# Mutating a nanobody against a DUF1492 domain-containing protein

The target is a DUF1492 domain-containing protein: MTAKEYLNQLIAMDNAINRKQQRLATLRDVAMNTTPNYADEAVQRTREKNPLENIMSKIVDLDREIDEDIDALVDFKAEVWEKLDKIADERYKRILWLRYADRKTWRYIAIALELNFTIRYIHKMHLKALAELDKII

The starting nanobody, numbered sequentially rather than by an antibody scheme, is: EVQLVESGGGLVQPGGSLRLSCAASGFSFSYFSMSWVRQAPGKGLEWVATISPSGFLTDYVDSVKGRFTISRDNAKKSLYLQMNSLRAEDTAVYYCAKTTLVRLRIYSRGQGTLVTVSS

Structure prediction before any mutation:
Amino acid sequence: MTAKEYLNQLIAMDNAINRKQQRLATLRDVAMNTTPNYADEAVQRTREKNPLENIMSKIVDLDREIDEDIDALVDFKAEVWEKLDKIADERYKRILWLRYADRKTWRYIAIALELNFTIRYIHKMHLKALAELDKII
Amino acid sequence: EVQLVESGGGLVQPGGSLRLSCAASGFSFSYFSMSWVRQAPGKGLEWVATISPSGFLTDYVDSVKGRFTISRDNAKKSLYLQMNSLRAEDTAVYYCAKTTLVRLRIYSRGQGTLVTVSS
Repeated sequence: MTAKEYLNQLIAMDNAINRKQQRLATLRDVAMNTTPNYADEAVQRTREKNPLENIMSKIVDLDREIDEDIDALVDFKAEVWEKLDKIADERYKRILWLRYADRKTWRYIAIALELNFTIRYIHKMHLKALAELDKII
Repeated sequence: EVQLVESGGGLVQPGGSLRLSCAASGFSFSYFSMSWVRQAPGKGLEWVATISPSGFLTDYVDSVKGRFTISRDNAKKSLYLQMNSLRAEDTAVYYCAKTTLVRLRIYSRGQGTLVTVSS
């Protein structure tokens, strides 16, 4: 596994969480549009799961999944931080953290490292930072 | 659904060694921290060791430091505990658990494997 593949796992986890949060919002919207008459007493007695009960169950399960995934992302970031901390050059450490953990743009990173660096030079430093992390992973 | 299946327990004399294994399925194994927890007869659950998603960070309860080694193989979706210099006080049912690292939370655990240390 390359350093870039390793760090891209943070992005993949964050994107997966965002997709689940969007799905949760959709399910909540559907639940809000379901009236009590839809779950009348005859349908409720079948215990075949009225539509509102099914939607609410999915909401609870998905909310729990999101909580677990967020906890996993926190743990993964802690591990990434400890690996990056082994990189001697603080600029390489900061570039990788800002880009992959904090999801910042290259423009933001150029400004954060203070304007002695062009965006072209920051891309060059990014490649060198990945090379340093490749030695560690 | 999350499944965790422990193996490798047994009877061993004090000073002996055992290697526990855990086969995981039903979740993205490589994304989660994993732990071993144990329950001695008549006692509550005790945390033993935790390993981070890639295996880079490990932590242990003080009573097993230097004797136990937690490891994982993400390609095989497997968790391991190498137990050396076993003592009678290590006698317990050992559980593989899907957990957090920073604040120990247990999401799932297996059925456990019994380790008995006696002369």

All structures and binding effects described here come from computation, not measurement.

## Round 1: threonine in place of Ser52

What threonine in place of the binder's Ser52 produces is much weaker predicted binding. This CDR2 serine hydrogen-bonds to the target's Glu79. Threonine keeps the hydroxyl, so its extra methyl may be crowding the site, but the mutant cannot be placed reliably enough to tell. The starting design remains the incumbent.

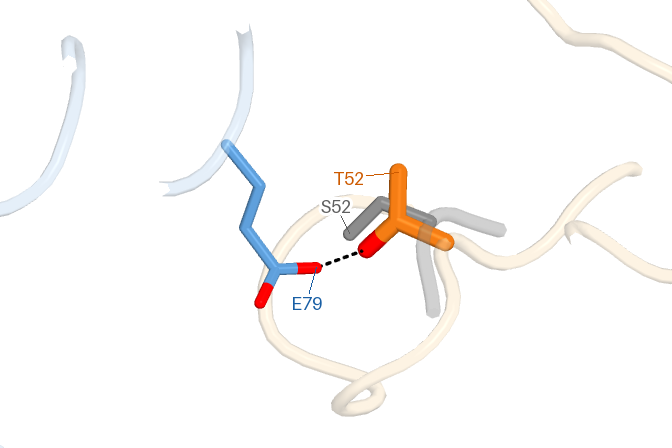
Threonine (new side chain, orange) replaces Ser52 (old side chain, gray) beside Glu79 (target, blue). The close-ups each come from a single predicted structure, whose polar contacts are dashed; the text goes by what most predictions agree on, which may be fewer bonds.

## Round 2: methionine in place of Phe56

Methionine in place of Phe56 is predicted to leave the nanobody a much weaker binder. The CDR2 ring lies against the target's Glu79, Glu82, Lys83 and Lys86, whose side chains offer nonpolar stems beneath their charges. A flexible, unbranched methionine may cover them poorly, and no dependable complex emerges.

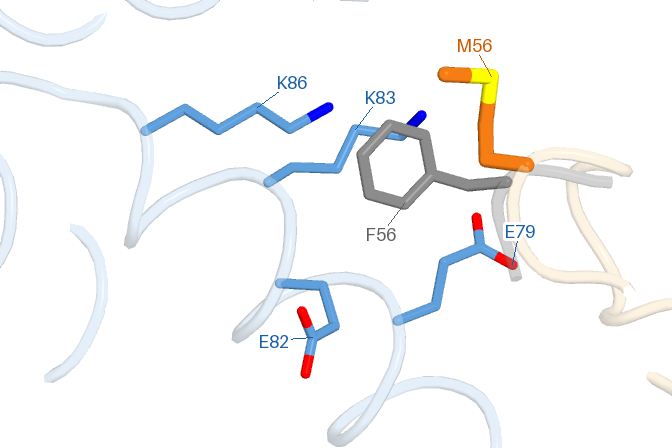
Methionine replaces Phe56, with the target's Glu79, Glu82, Lys83 and Lys86.

## Round 3: proline in place of Leu57

With proline in place of Leu57, affinity for the target will probably fall sharply. The leucine, also in CDR2, rests on the target's Glu79 and Glu82, whereas the mutant's position is uncertain. Proline has less reach and restricts the backbone, either of which could unsettle the loop.

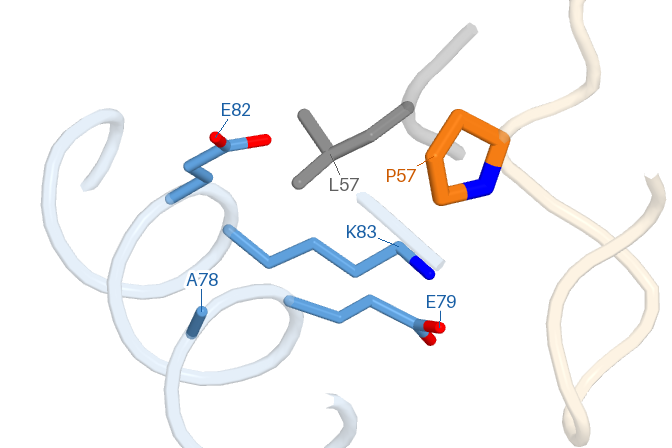
Proline replaces Leu57, with the target's Ala78, Glu79, Glu82 and Lys83.

## Round 4: methionine in place of Tyr31, arginine in place of Ser33

Methionine for Tyr31 and arginine for Ser33, both in CDR1, produce far weaker modelled binding. In the incumbent, Tyr31 lies on the target's Gln9 and Met13, and Ser33 hydrogen-bonds to its Asp75. Arginine could in principle pair with that acid, but the mutant finds no convincing fit. The cause could be arginine's bulk, the lost ring or both.

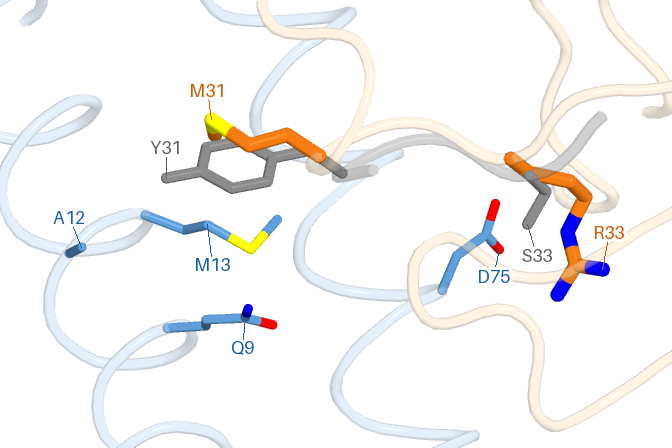
Methionine and arginine replace Tyr31 and Ser33, with the target's Gln9, Ala12, Met13 and Asp75.

## Round 5: leucine in place of Phe32, isoleucine in place of Val102

Leucine for Phe32 and isoleucine for Val102 are expected to leave a weaker binder. Phe32 in CDR1 covers the target's Glu68 and Ala72, while Val102 in CDR3 meets its Val74 and makes a backbone hydrogen bond to its Asp75. Both mutations stay hydrophobic, which suggests that shape matters, but their effects cannot be separated and the new contacts are uncertain.

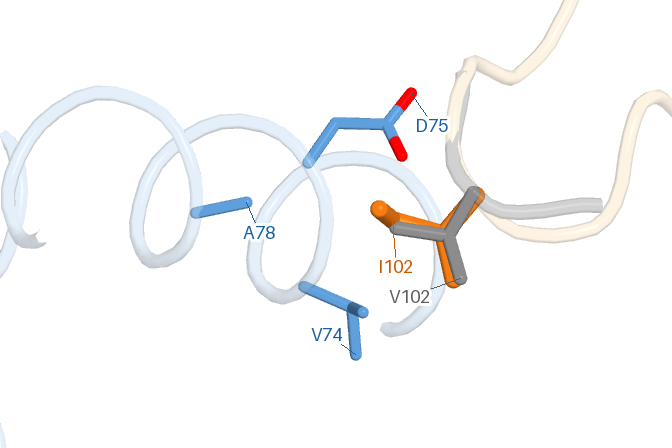
Isoleucine replaces Val102, with the target's Val74, Asp75 and Ala78.

## Round 6: histidine in place of Gly55, isoleucine in place of Leu57

Given histidine for Gly55 and isoleucine for Leu57, affinity will probably decrease. Gly55 only grazes the target's Glu79, on which Leu57 rests, and the mutant has no trustworthy placement. CDR2 may need the backbone freedom of glycine, though histidine is never tested alone.

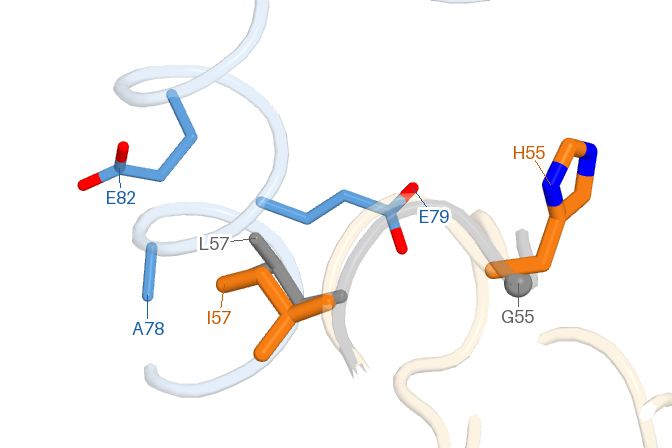
Histidine and isoleucine replace Gly55 and Leu57, overlaid on the earlier design's pose with the target's Ala78, Glu79 and Glu82.

## Round 7: asparagine in place of Ser52, leucine in place of Arg105

What asparagine for Ser52 and leucine for Arg105 produce is much weaker computed binding. The pair removes both the serine hydroxyl that bonds to the target's Glu79 and the CDR3 charge that pairs with its Asp71. No reliable complex results, and either loss could be responsible.

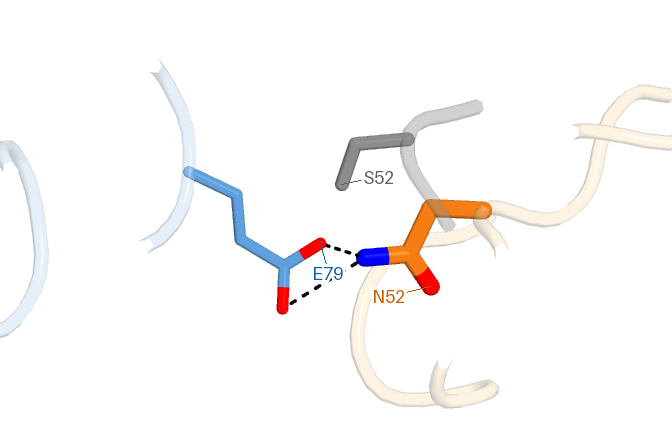
Asparagine replaces Ser52 beside the target's Glu79.

## Round 8: asparagine in place of Pro53

Asparagine in place of Pro53 leaves the nanobody a much stronger predicted binder. Like the proline, it sits against the target's Phe76, so the visible changes lie around it. The binder's Ser54 and Phe56 now reach the target's Tyr6, and Phe56 also meets its Met1. In exchange, the target's Glu79 loses its packing with Phe56 and its bond to the Ser54 backbone, and its Asp75 loses the bond to Ser33.

Removing the proline ring plausibly lets CDR2 settle toward the target's N-terminal residues. This mutant becomes the incumbent.

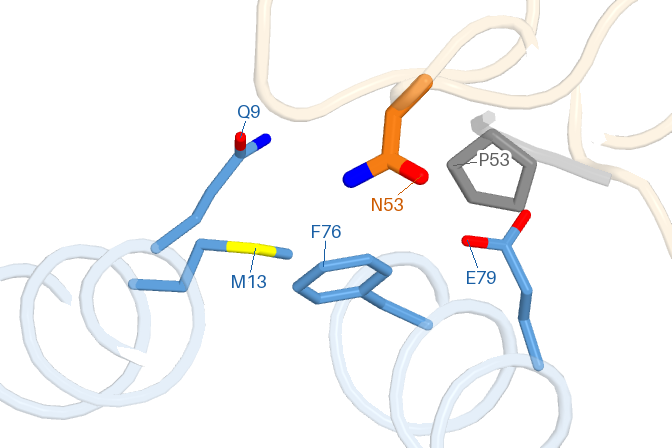
Asparagine replaces Pro53, with the target's Gln9, Met13, Phe76 and Glu79.

## Round 9: lysine in place of Val102

With lysine in place of Val102, affinity will probably drop steeply. The incumbent's valine now only brushes the target's Asp75. The mutant docks differently, with lysine just reaching the target's Glu68, so the added charge finds no salt bridge despite the acidic surface.

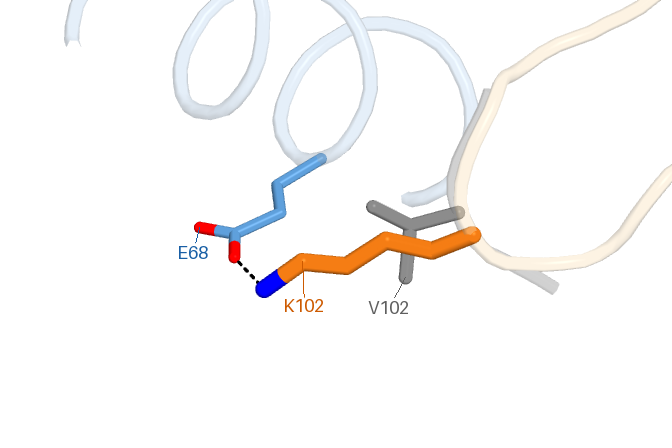
Lysine replaces Val102 near the target's Glu68, with the old binder overlaid on the new pose.

## Round 10: aspartate in place of Ser33

Aspartate in place of Ser33 produces far weaker predicted binding. The serine lies just within reach of the target's Asp75, so a carboxylate here would likely be repelled, although the mutant's placement is too uncertain to show it.

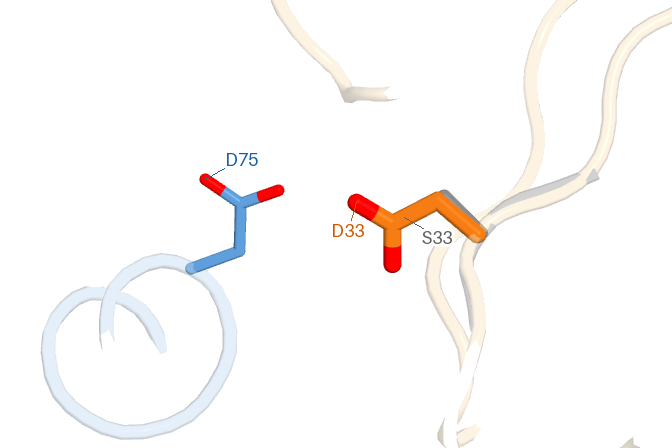
Aspartate replaces Ser33, overlaid on the earlier design's pose beside the target's Asp75.

## Round 11: tyrosine in place of Val102

Tyrosine in place of Val102 is computed to make the nanobody a stronger binder. Where valine skims only the target's Asp75, tyrosine also extends along the helix to Ala78 and Glu82. The ring may help by covering more surface, though such light contacts explain little. Tyr102 joins Asn53 in the incumbent.

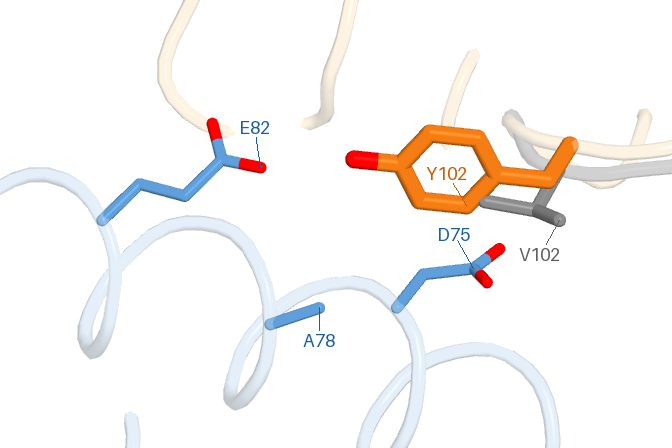
Tyrosine replaces Val102, with the target's Asp75, Ala78 and Glu82.

## Round 12: lysine in place of Phe32, arginine in place of Lys98

With lysine for Phe32 and arginine for Lys98, affinity is expected to decrease greatly. Phe32 lies across the target's Glu68, Asp69 and Ala72; lysine instead bonds to the Glu68 backbone and forms a salt bridge with Asp69. In CDR3, Arg98 preserves the salt bridge from Lys98 to the target's Glu68. The new polar contacts may not repay the lost aromatic packing, but arginine could share the blame.

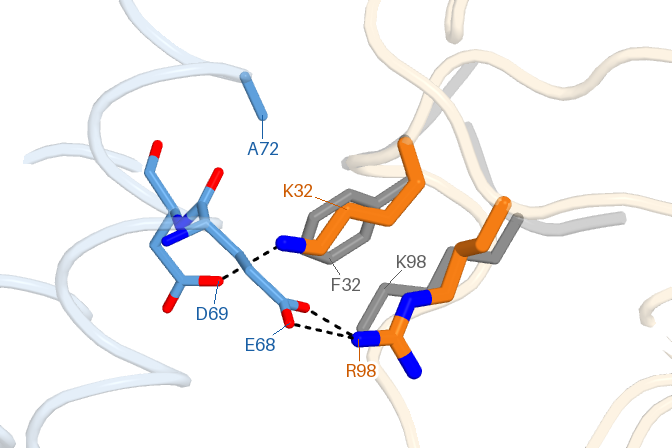
Lysine and arginine replace Phe32 and Lys98, with the target's Glu68, Asp69 and Ala72.

## Round 13: leucine in place of Phe56, methionine in place of Leu101

What leucine for Phe56 and methionine for Leu101 produce is tighter modelled binding. Leu56 keeps the ring's contacts with the target's Met1, Tyr6, Lys83 and Ile137. In CDR3, Met101 retains the backbone hydrogen bond to the target's Asp75 but gives up leucine's packing there. Nearby, the binder's Tyr102 and Tyr107 settle onto the target's Ala78 and Asp71, respectively, which may account for the gain. Neither mutation can be credited alone, and both enter the incumbent.

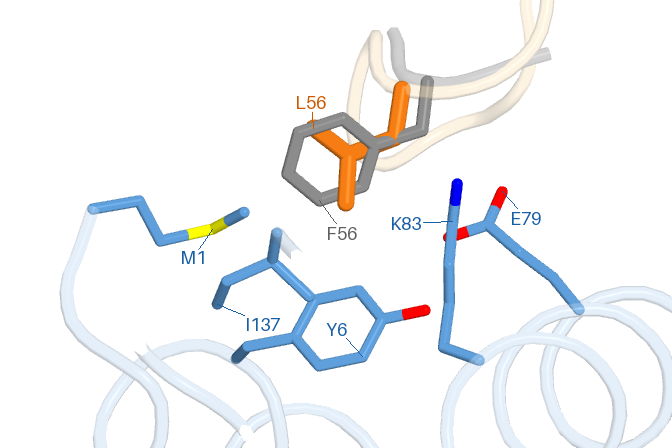
Leucine replaces Phe56, with the target's Met1, Tyr6, Glu79, Lys83 and Ile137.

## Round 14: isoleucine in place of Leu57, serine in place of Thr100

Isoleucine for Leu57 and serine for Thr100 leave a binder predicted to be about equally good. Isoleucine rests on the target's Glu79 as leucine does. Thr100 in CDR3 grazes the target's Asp71 and Asp75, and serine only the latter. The binder's Arg103 gains salt bridges to those acids and Met101 regains its packing, but Tyr102 and Tyr107 lose the packing they have just acquired. The changes seem to cancel, and the incumbent stays.

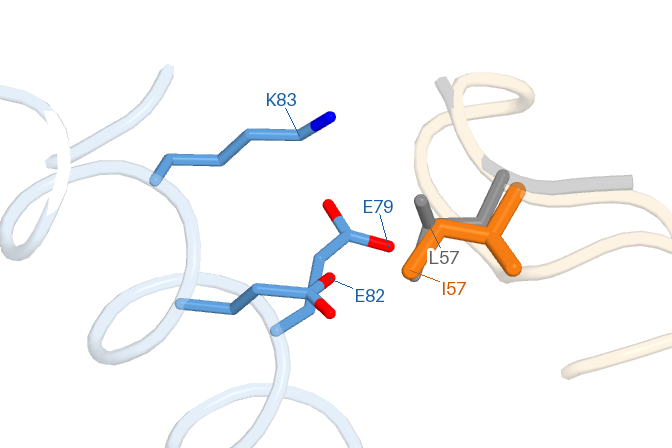
Isoleucine replaces Leu57, with the target's Glu79, Glu82 and Lys83.

## Round 15: serine in place of Thr100

With serine in place of Thr100 alone, affinity will probably stay about where it is. Serine again brushes only the target's Asp75. The binder's Arg103 and Arg105 gain salt bridges to the target's Asp71 and Asp67, respectively, and Met101 leans on its Asp75, while Tyr107 loses its packing against Asp71. The extra charge pairs bring no clear benefit, perhaps because water competes for them, and the incumbent keeps threonine.

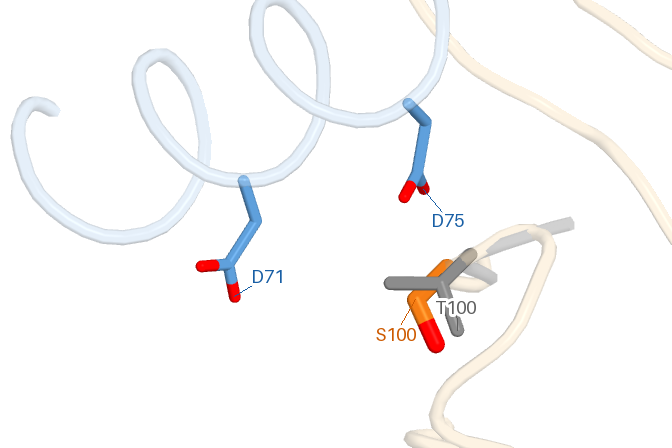
Serine replaces Thr100, with the target's Asp71 and Asp75.

## The design with Asn53, Leu56, Met101 and Tyr102

The best design comes from round 13 and is predicted to bind far better than the start, with a confidently modelled interface: EVQLVESGGGLVQPGGSLRLSCAASGFSFSYFSMSWVRQAPGKGLEWVATISNSGLLTDYVDSVKGRFTISRDNAKKSLYLQMNSLRAEDTAVYYCAKTTMYRLRIYSRGQGTLVTVSS

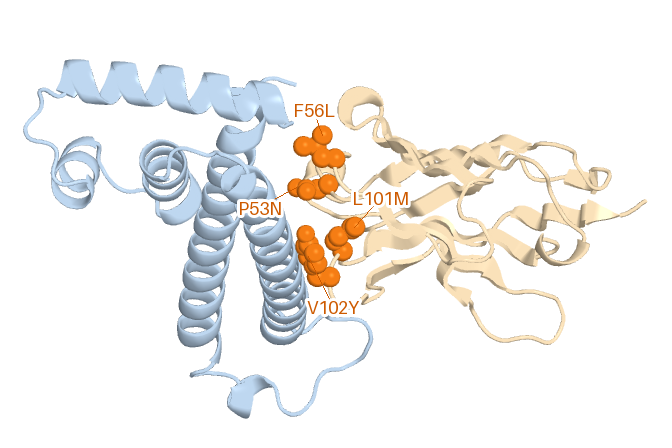
The whole final complex shows the target in pale blue, the binder in pale orange and the mutated side chains as orange spheres.

## What this target wants from a binder

The predictions favor a binder that combines packing with well-placed polar groups along the target's acidic helix. From the binder, Lys98 pairs with Glu68, Arg105 and Tyr107 engage Asp71, the Met101 backbone bonds to Asp75, and the small hydroxyl side chains of Ser52 and Ser54 bond to Glu79. Aromatic rings are favored at binder positions 31, 32 and 102, leucine at 56, and leucine or isoleucine at 57. The clearest single preference is asparagine over proline at 53, against the target's Phe76.

The predictions argue against threonine at binder position 52, methionine at 56 and proline at 57, at least while Pro53 is present, and against aspartate at 33 and lysine at 102. Acidic as this surface is, no mutant with added positive charge improves predicted binding.